Substitutions in a minibinder against a Brevundimonas TonB domain

The starting design was a 68-residue minibinder that could not be placed on its target with any certainty. That target was a TonB C-terminal domain-containing protein from Brevundimonas. All structures and changes in binding described here were computed, not measured.

Target: MLAMMLAAALVAQEPVQAPAPIWRSRPFPEFPAKALVDGVEAADVRLDCLLTTEGRFSDCRIETDSRPDYEFAKEALKATSGARAVPLQEDGVAVPGRVSVEIRFRLG

Starting design: DELDELFGSKPYDMDKEEAREFLEKHKDDMSPSYYERLKRAVEDGGRLYLFTDKNGNLGLAVAYNEAQ

In silico complex, binder last:
Amino acid sequence: MLAMMLAAALVAQEPVQAPAPIWRSRPFPEFPAKALVDGVEAADVRLDCLLTTEGRFSDCRIETDSRPDYEFAKEALKATSGARAVPLQEDGVAVPGRVSVEIRFRLG
Amino acid sequence: DELDELFGSKPYDMDKEEAREFLEKHKDDMSPSYYERLKRAVEDGGRLYLFTDKNGNLGLAVAYNEAQ
């Protein structure tokens, strides 16, 4: 019983999504113009990207987008091309892997 | 109209120094609480946007676009 509860708790706590990157140079997306004009005050975009051994982002996919009716995801994707992160490590050796990039857009 | 051409379909994104100058210049055109909120947001790293809304009126907003 206790072992099954511990195993279930460990399984329930394991993330479904890839880890967040450790940033060397953060993305700087722009707030979408149409969203500004229409008064959209917030959006969250999550991308699943391949982080290379060089610290670059490729093969980014939209995982979630709280406002798909606006261009937040487009701006998030554009911003990944200039972003850099510390490569993922396996026993001290850089390896490629999937990372979860969450970008928050907020009007103040 | 030159103003319409400047602010047509593309917002004017101000850097921090431009934002500070803009807020001080127009301080008396806004409520004190709104001014203080915008000023705090700019000092905390927000970007100030000047745009034309769907009704043709000038709009002002501060945005935080930040990767976690």
């Amino acid at each position: 019983m206790l072992a099954m509860m511990l195993a279930a708790a460990l399984v329930a706590q394991e993330p479904v999504q890839a880890p967040a990157p450790i940033w060397r140079s953060r993305p700087f997306p722009e707030f979408p113009a149409k969203a500004l004009v229409d008064g959209v005050e917030a959006a969250d975009v999550r991308l699943d990207c391949l982080l290379t051994t060089e610290g670059r982002f490729s093969d980014c996919r939209i995982e979630t987008d709280s406002r798909p009716d606006y261009e937040f995801a487009k701006e998030a994707l554009k911003a990944t091309s200039g972003a850099r992160a510390v490569p993922l490590q396996e026993d001290g050796v850089a390896v490629p892997g999937r990372v979860s990039v969450e970008i928050r857009f907020r009007l103040g | 109209d030159e103003l319409d051409e400047l602010f047509g379909s593309k917002p004017y994104d101000m850097d921090k120094e431009e934002a500070r100058e803009f807020l001080e210049k127009h301080k008396d055109d806004m409520s004190p609480s709104y001014y203080e909120r915008l000023k705090r947001a700019v000092e905390d790293g927000g970007r100030l946007y000047l745009f034309t809304d769907k009704n043709g009126n000038l709009g002002l907003a501060v945005a935080y676009n930040e990767a976690q």

Step 1 put Y49E in the binder's first strand. Predicted verdict: an impaired binder. An aromatic ring became a charged group, but neither version had a dependable pose, so contacts could not explain the loss.

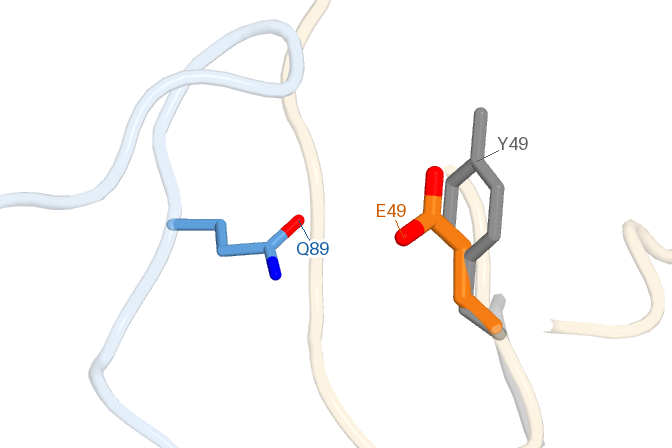
Y49E near target Q89, with the old binder laid onto the new pose, the old side chain gray, the new one orange and target residues blue. In every panel, a dashed line is a polar contact in that particular model; only those that persist from model to model count as bonds in the text.

Step 2 paired Y49F with E66Q in the second strand. The modelled grip was looser than before. Removing a hydroxyl and a charge left the placement unresolved, and the starting design stayed.

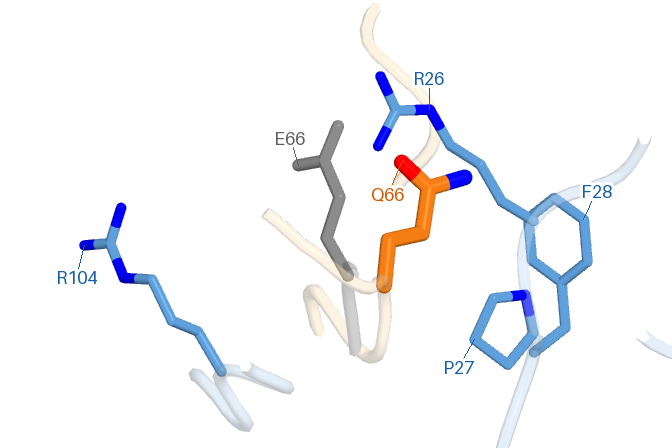
E66Q with target R26, P27, F28 and R104.

Step 3 tried N65E, which was predicted to bind less tightly than the starting design. The added charge on the second strand produced no reliable interface to interpret.

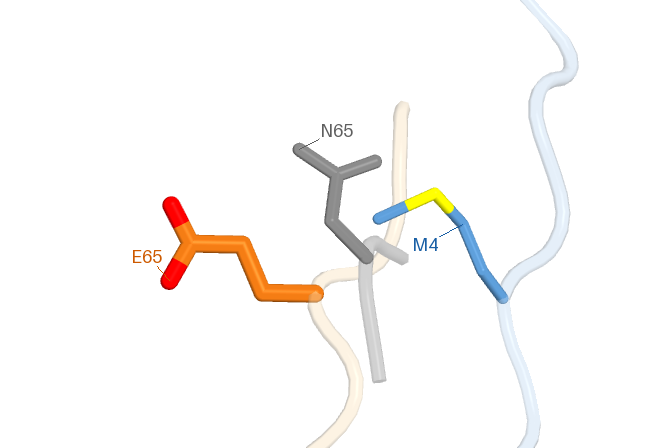
N65E near target M4, with the old binder laid onto the new pose.

Step 4 combined F51E and A67M, one on each strand. The computed verdict was an impaired binder. With the pose still uncertain, neither substitution could be blamed.

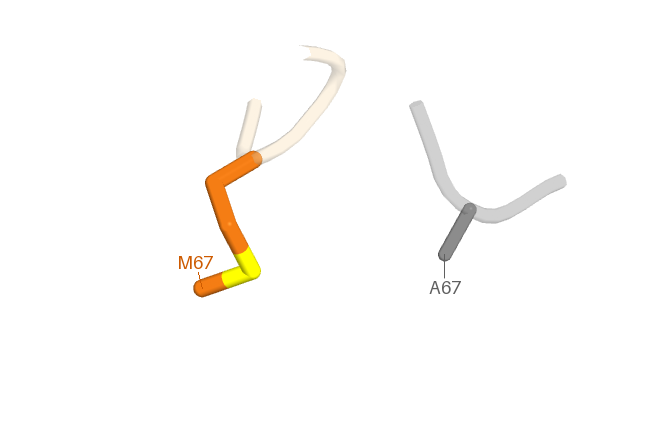
A67M, with no target residue close enough to draw.

Step 5 made N65T and A67L, and the predicted grip tightened. A defined pose appeared. Binder T65 hydrogen-bonded to target R26 through both backbone and side chain, and lay against P29, I103 and F105. Binder L67 nestled against target W23, R26, P27 and I103. Threonine suits strands and leucine offers more nonpolar surface than alanine, so either or both may have helped. The pair entered the working design.

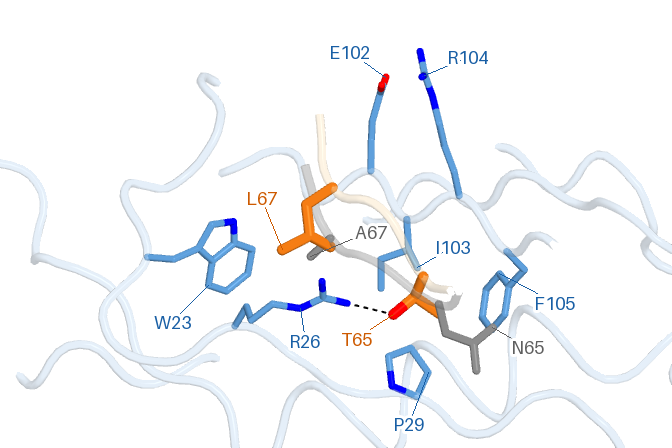
N65T and A67L with target W23, R26, P29, I103 and F105.

Step 6 tested the loop substitution K54E, which was expected to bind about as tightly as the working design. A backbone hydrogen bond with target V37 gave way to a glancing touch, while binder E66 gained a salt bridge with target R106. These changes may have offset each other. K54 stayed.

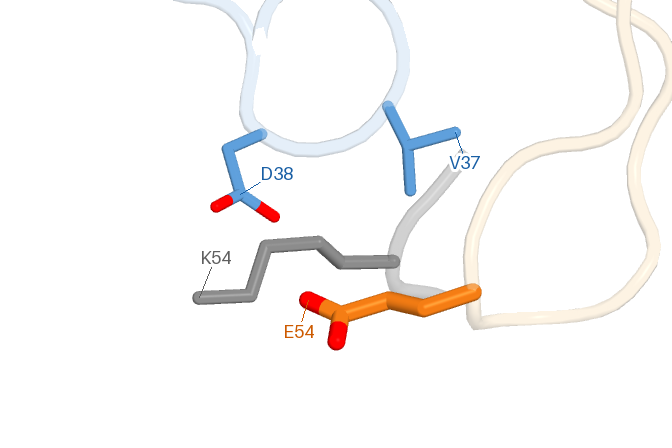
K54E with target V37 and D38.

Step 7 placed T52W in the first strand. Predicted verdict: an equivalent binder. Tryptophan only grazed target V37, as threonine had, so the extra bulk apparently found nothing to fill and was not kept.

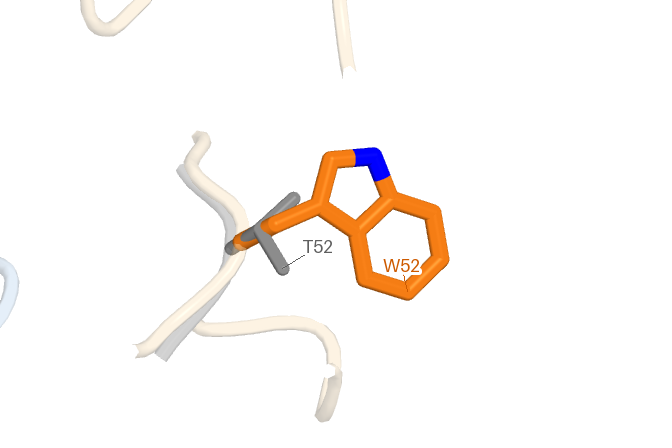
T52W, with no target residue near enough to show.

Step 8 joined P11A and F51M, and the modelled grip was much looser. Binder P11, in a loop, had rested on target A33 and L36, and F51 on L36 and V37. The variant had no dependable pose. Disturbing this nonpolar contact with the target's helix was a plausible cause, though the two effects could not be separated.

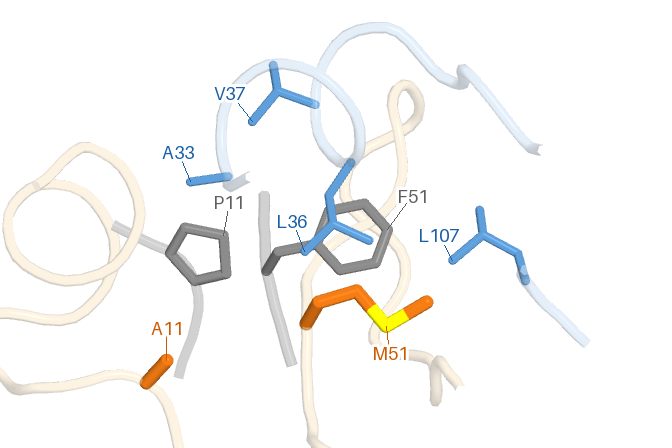
P11A and F51M with target A33, L36, V37 and L107.

Step 9 tried S9A, predicted to bind about as well as the working design. Neither side chain made lasting contact with the target from this loop, and serine was retained.

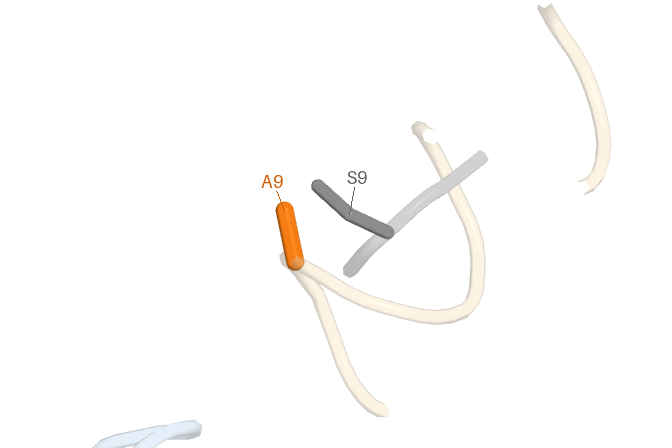
S9A, with the old binder laid onto the new pose and no target residue close enough to draw.

Step 10 combined V62L and E66W. The computed verdict was a severely impaired binder. Binder V62 and E66 had paired backbone to backbone with target G108 and R104, and now the pose became uncertain. Bulkier side chains may have upset that pairing, but neither substitution was tested alone.

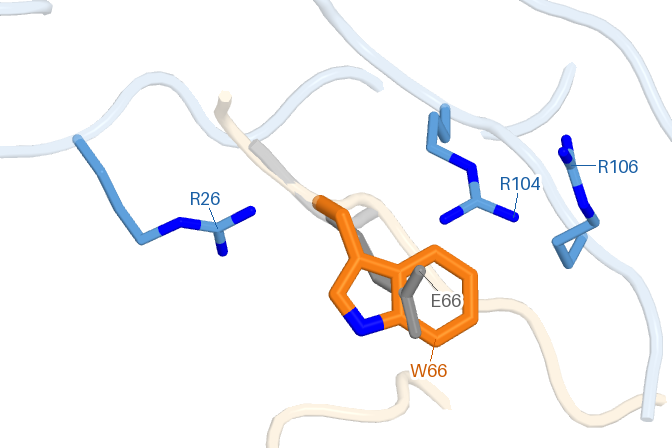
E66W with target R26, R104 and R106.

Step 11 made V62P, and the predicted grip was far looser. The backbone bond with target G108 went, along with any reliable placement. Proline lacks an amide hydrogen and fits poorly within strands, which probably disrupted the pairing.

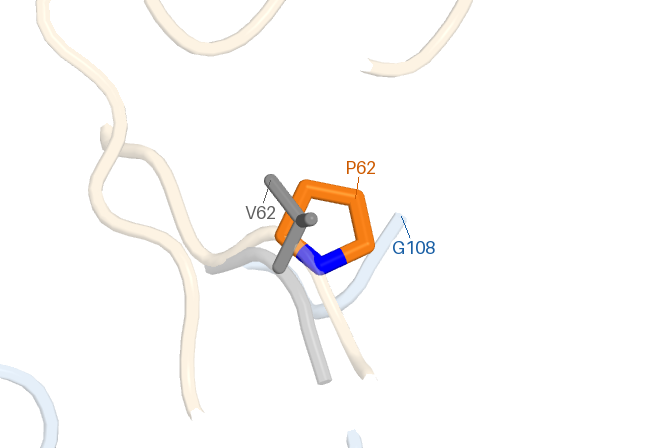
V62P with target G108.

Step 12 introduced T65P, expected to bind far less tightly than the working design. Threonine had bonded to target R26 and lain against P29, I103 and F105, whereas the proline variant had no settled pose. Both the missing hydroxyl and a distorted strand could have contributed.

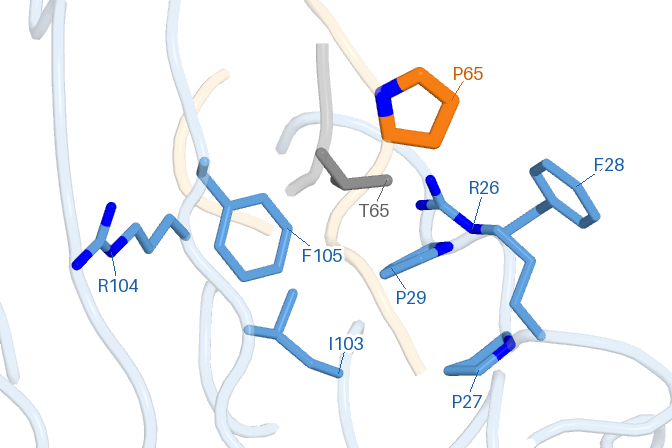
T65P laid onto the earlier design's pose, with target R26, P29, I103 and F105.

Step 13 coupled T65P with L67E. Predicted verdict: a badly impaired binder, again without a trustworthy pose. Glutamate seemed ill suited to leucine's largely nonpolar site by target W23, P27 and I103, but T65P alone had already caused a large loss, so the cost of L67E remained unknown.

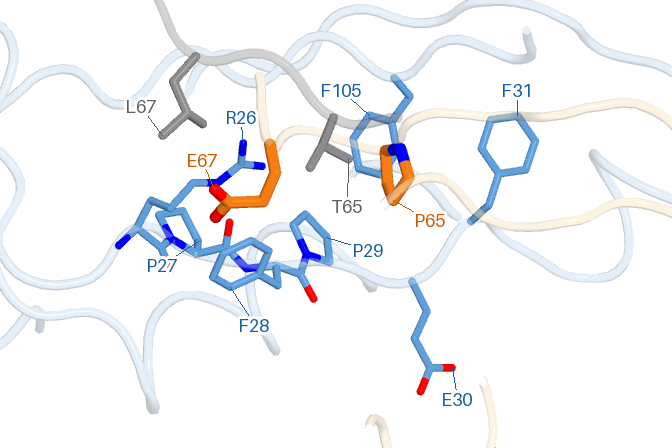
T65P and L67E laid onto the earlier design's pose, with target R26, P27, P29 and F105.

Step 14 tested A63Q in the second strand, and the modelled grip loosened greatly. Alanine had sat against target F31, while the glutamine variant could not be placed reliably. The site probably had little room for a long polar side chain.

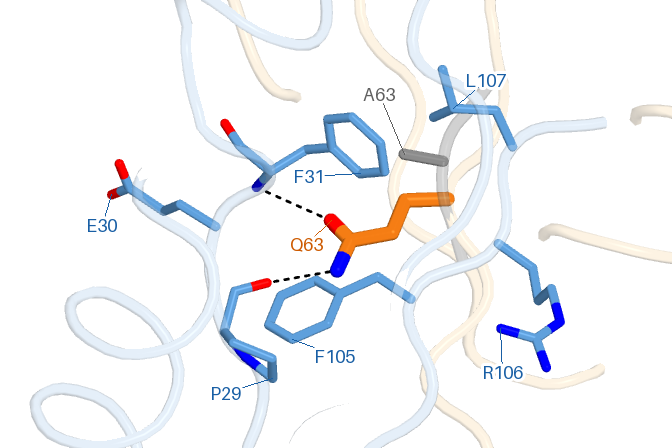
A63Q with target P29, F31, F105 and L107.

Step 15 made P11T, predicted to bind more tightly than the working design. Threonine touched target A33 and L36 just as proline had, so the contacts did not explain the gain. T11 was carried forward.

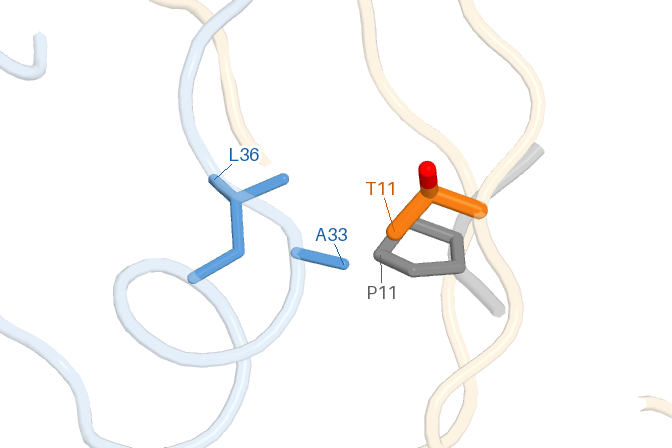
P11T with target A33 and L36.

Step 16 paired F51M with A63V. The computed verdict was a severely impaired binder. Binder F51 had covered target L36 and V37, and A63 had met F31, but no firm pose survived. Crowding at position 63 would agree with the glutamine result, yet F51M had also featured in an earlier large loss, so either could have been responsible.

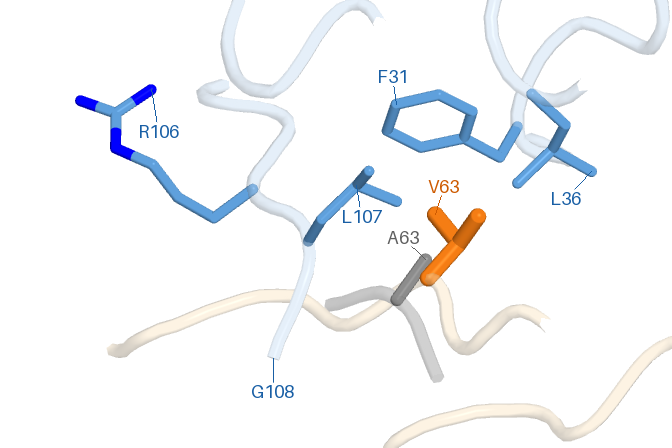
A63V laid onto the earlier design's pose, with target F31, L36 and L107.

Step 17 tried Y64F, and the predicted grip was much tighter. Phenylalanine kept tyrosine's backbone bond with target R106 and its contact with G108, and now also leaned on R106. In the binder's third helix, R37 gained a salt bridge with target E41, and both R37 and binder A41 closed on G108. Binder T11 left target A33 and L36, and binder D13 moved away from the like-charged target E30. Removing the hydroxyl apparently let the binder settle into a better position. F64 joined the working design.

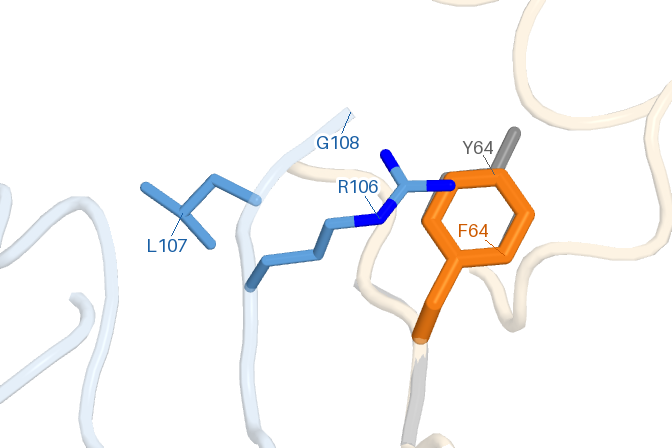
Y64F with target R106, L107 and G108.

Step 18 made E66D, expected to bind about as tightly as the working design. The shorter acid no longer lay against target R106 but kept the salt bridge to it and the backbone bond with R104. Those polar interactions seemed to matter more than length, and E66 stayed.

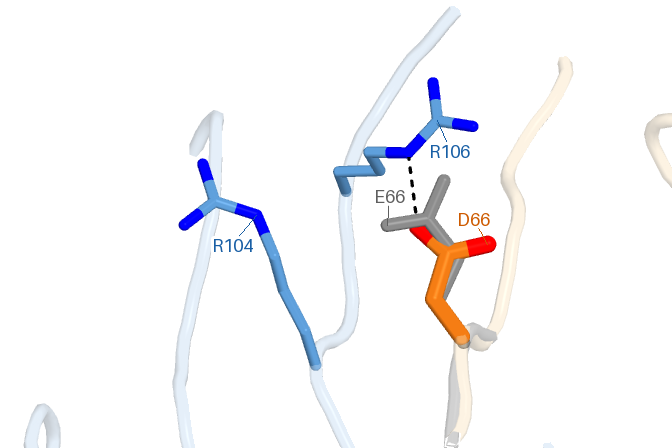
E66D with target R104 and R106.

Step 19 combined R37K and Y49L. Predicted verdict: a greatly impaired binder. Binder R37 had touched target G108, bonded to its backbone and formed a salt bridge with target E41, whereas lysine held no lasting contact. Leucine still met target F31 and L36 but lacked tyrosine's contact with E30 and its hydrogen bond to the F31 backbone. Elsewhere, binder A41 left G108, A63 left L107 and T65 lost its side-chain bond to R26, although L67 regained target I103. Losing arginine's branched polar tip, tyrosine's ring and hydroxyl, or both may have loosened the whole interface. Neither substitution was kept.

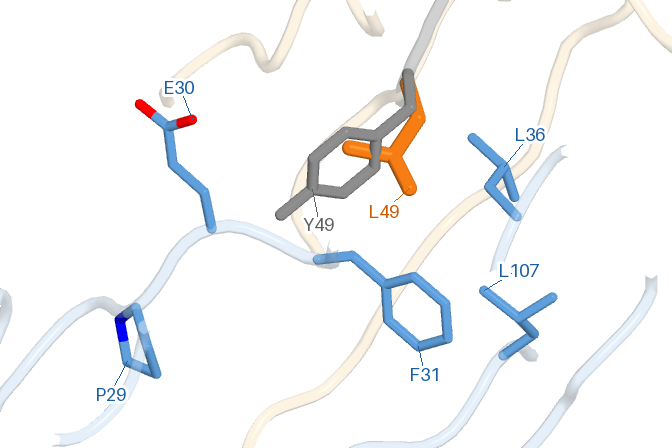
Y49L with target E30, F31 and L36.

The best design was the one from step 17, carrying P11T, Y64F, N65T and A67L. It had a well-defined modelled interface and was predicted to bind far better than the starting design.

Final design: DELDELFGSKTYDMDKEEAREFLEKHKDDMSPSYYERLKRAVEDGGRLYLFTDKNGNLGLAVAFTELQ

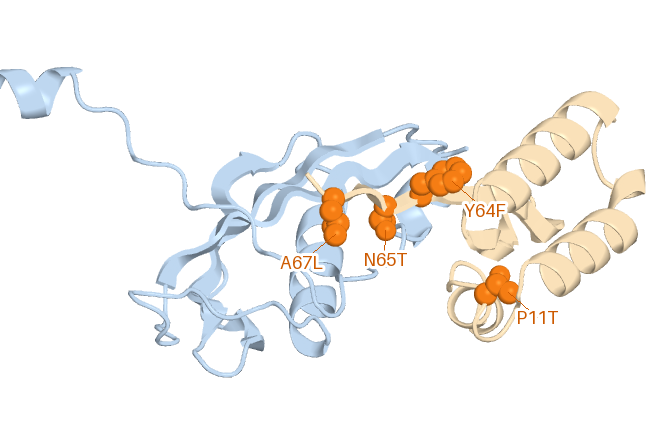
The final complex, with the target pale blue, the binder pale orange and side chains that differ from the start as orange spheres.

The predictions favored a binder strand running along the target's C-terminal strand, with the backbones of binder V62, F64, E66 and Q68 bonded to target G108, R106, R104 and E102. Along it, they favored a small alanine at 63 against target F31 and L107, phenylalanine over tyrosine at 64, and either acid at 66 beside R106. Threonine at 65 and leucine at 67, gained together, supplied hydrogen bonding to target R26 and nonpolar cover for W23, P27, P29 and F105.

Around that strand, the favored design kept aromatic Y49 and F51 over target F31, L36 and V37, and binder R37 reaching target E41 and G108, although support for keeping these came from paired substitutions or unresolved poses. Threonine was preferred to proline at binder position 11 for unclear reasons, while the changes tried at 9, 52 and 54 made little difference. The predictions argued most clearly against proline within the pairing strand and against a long polar side chain at position 63.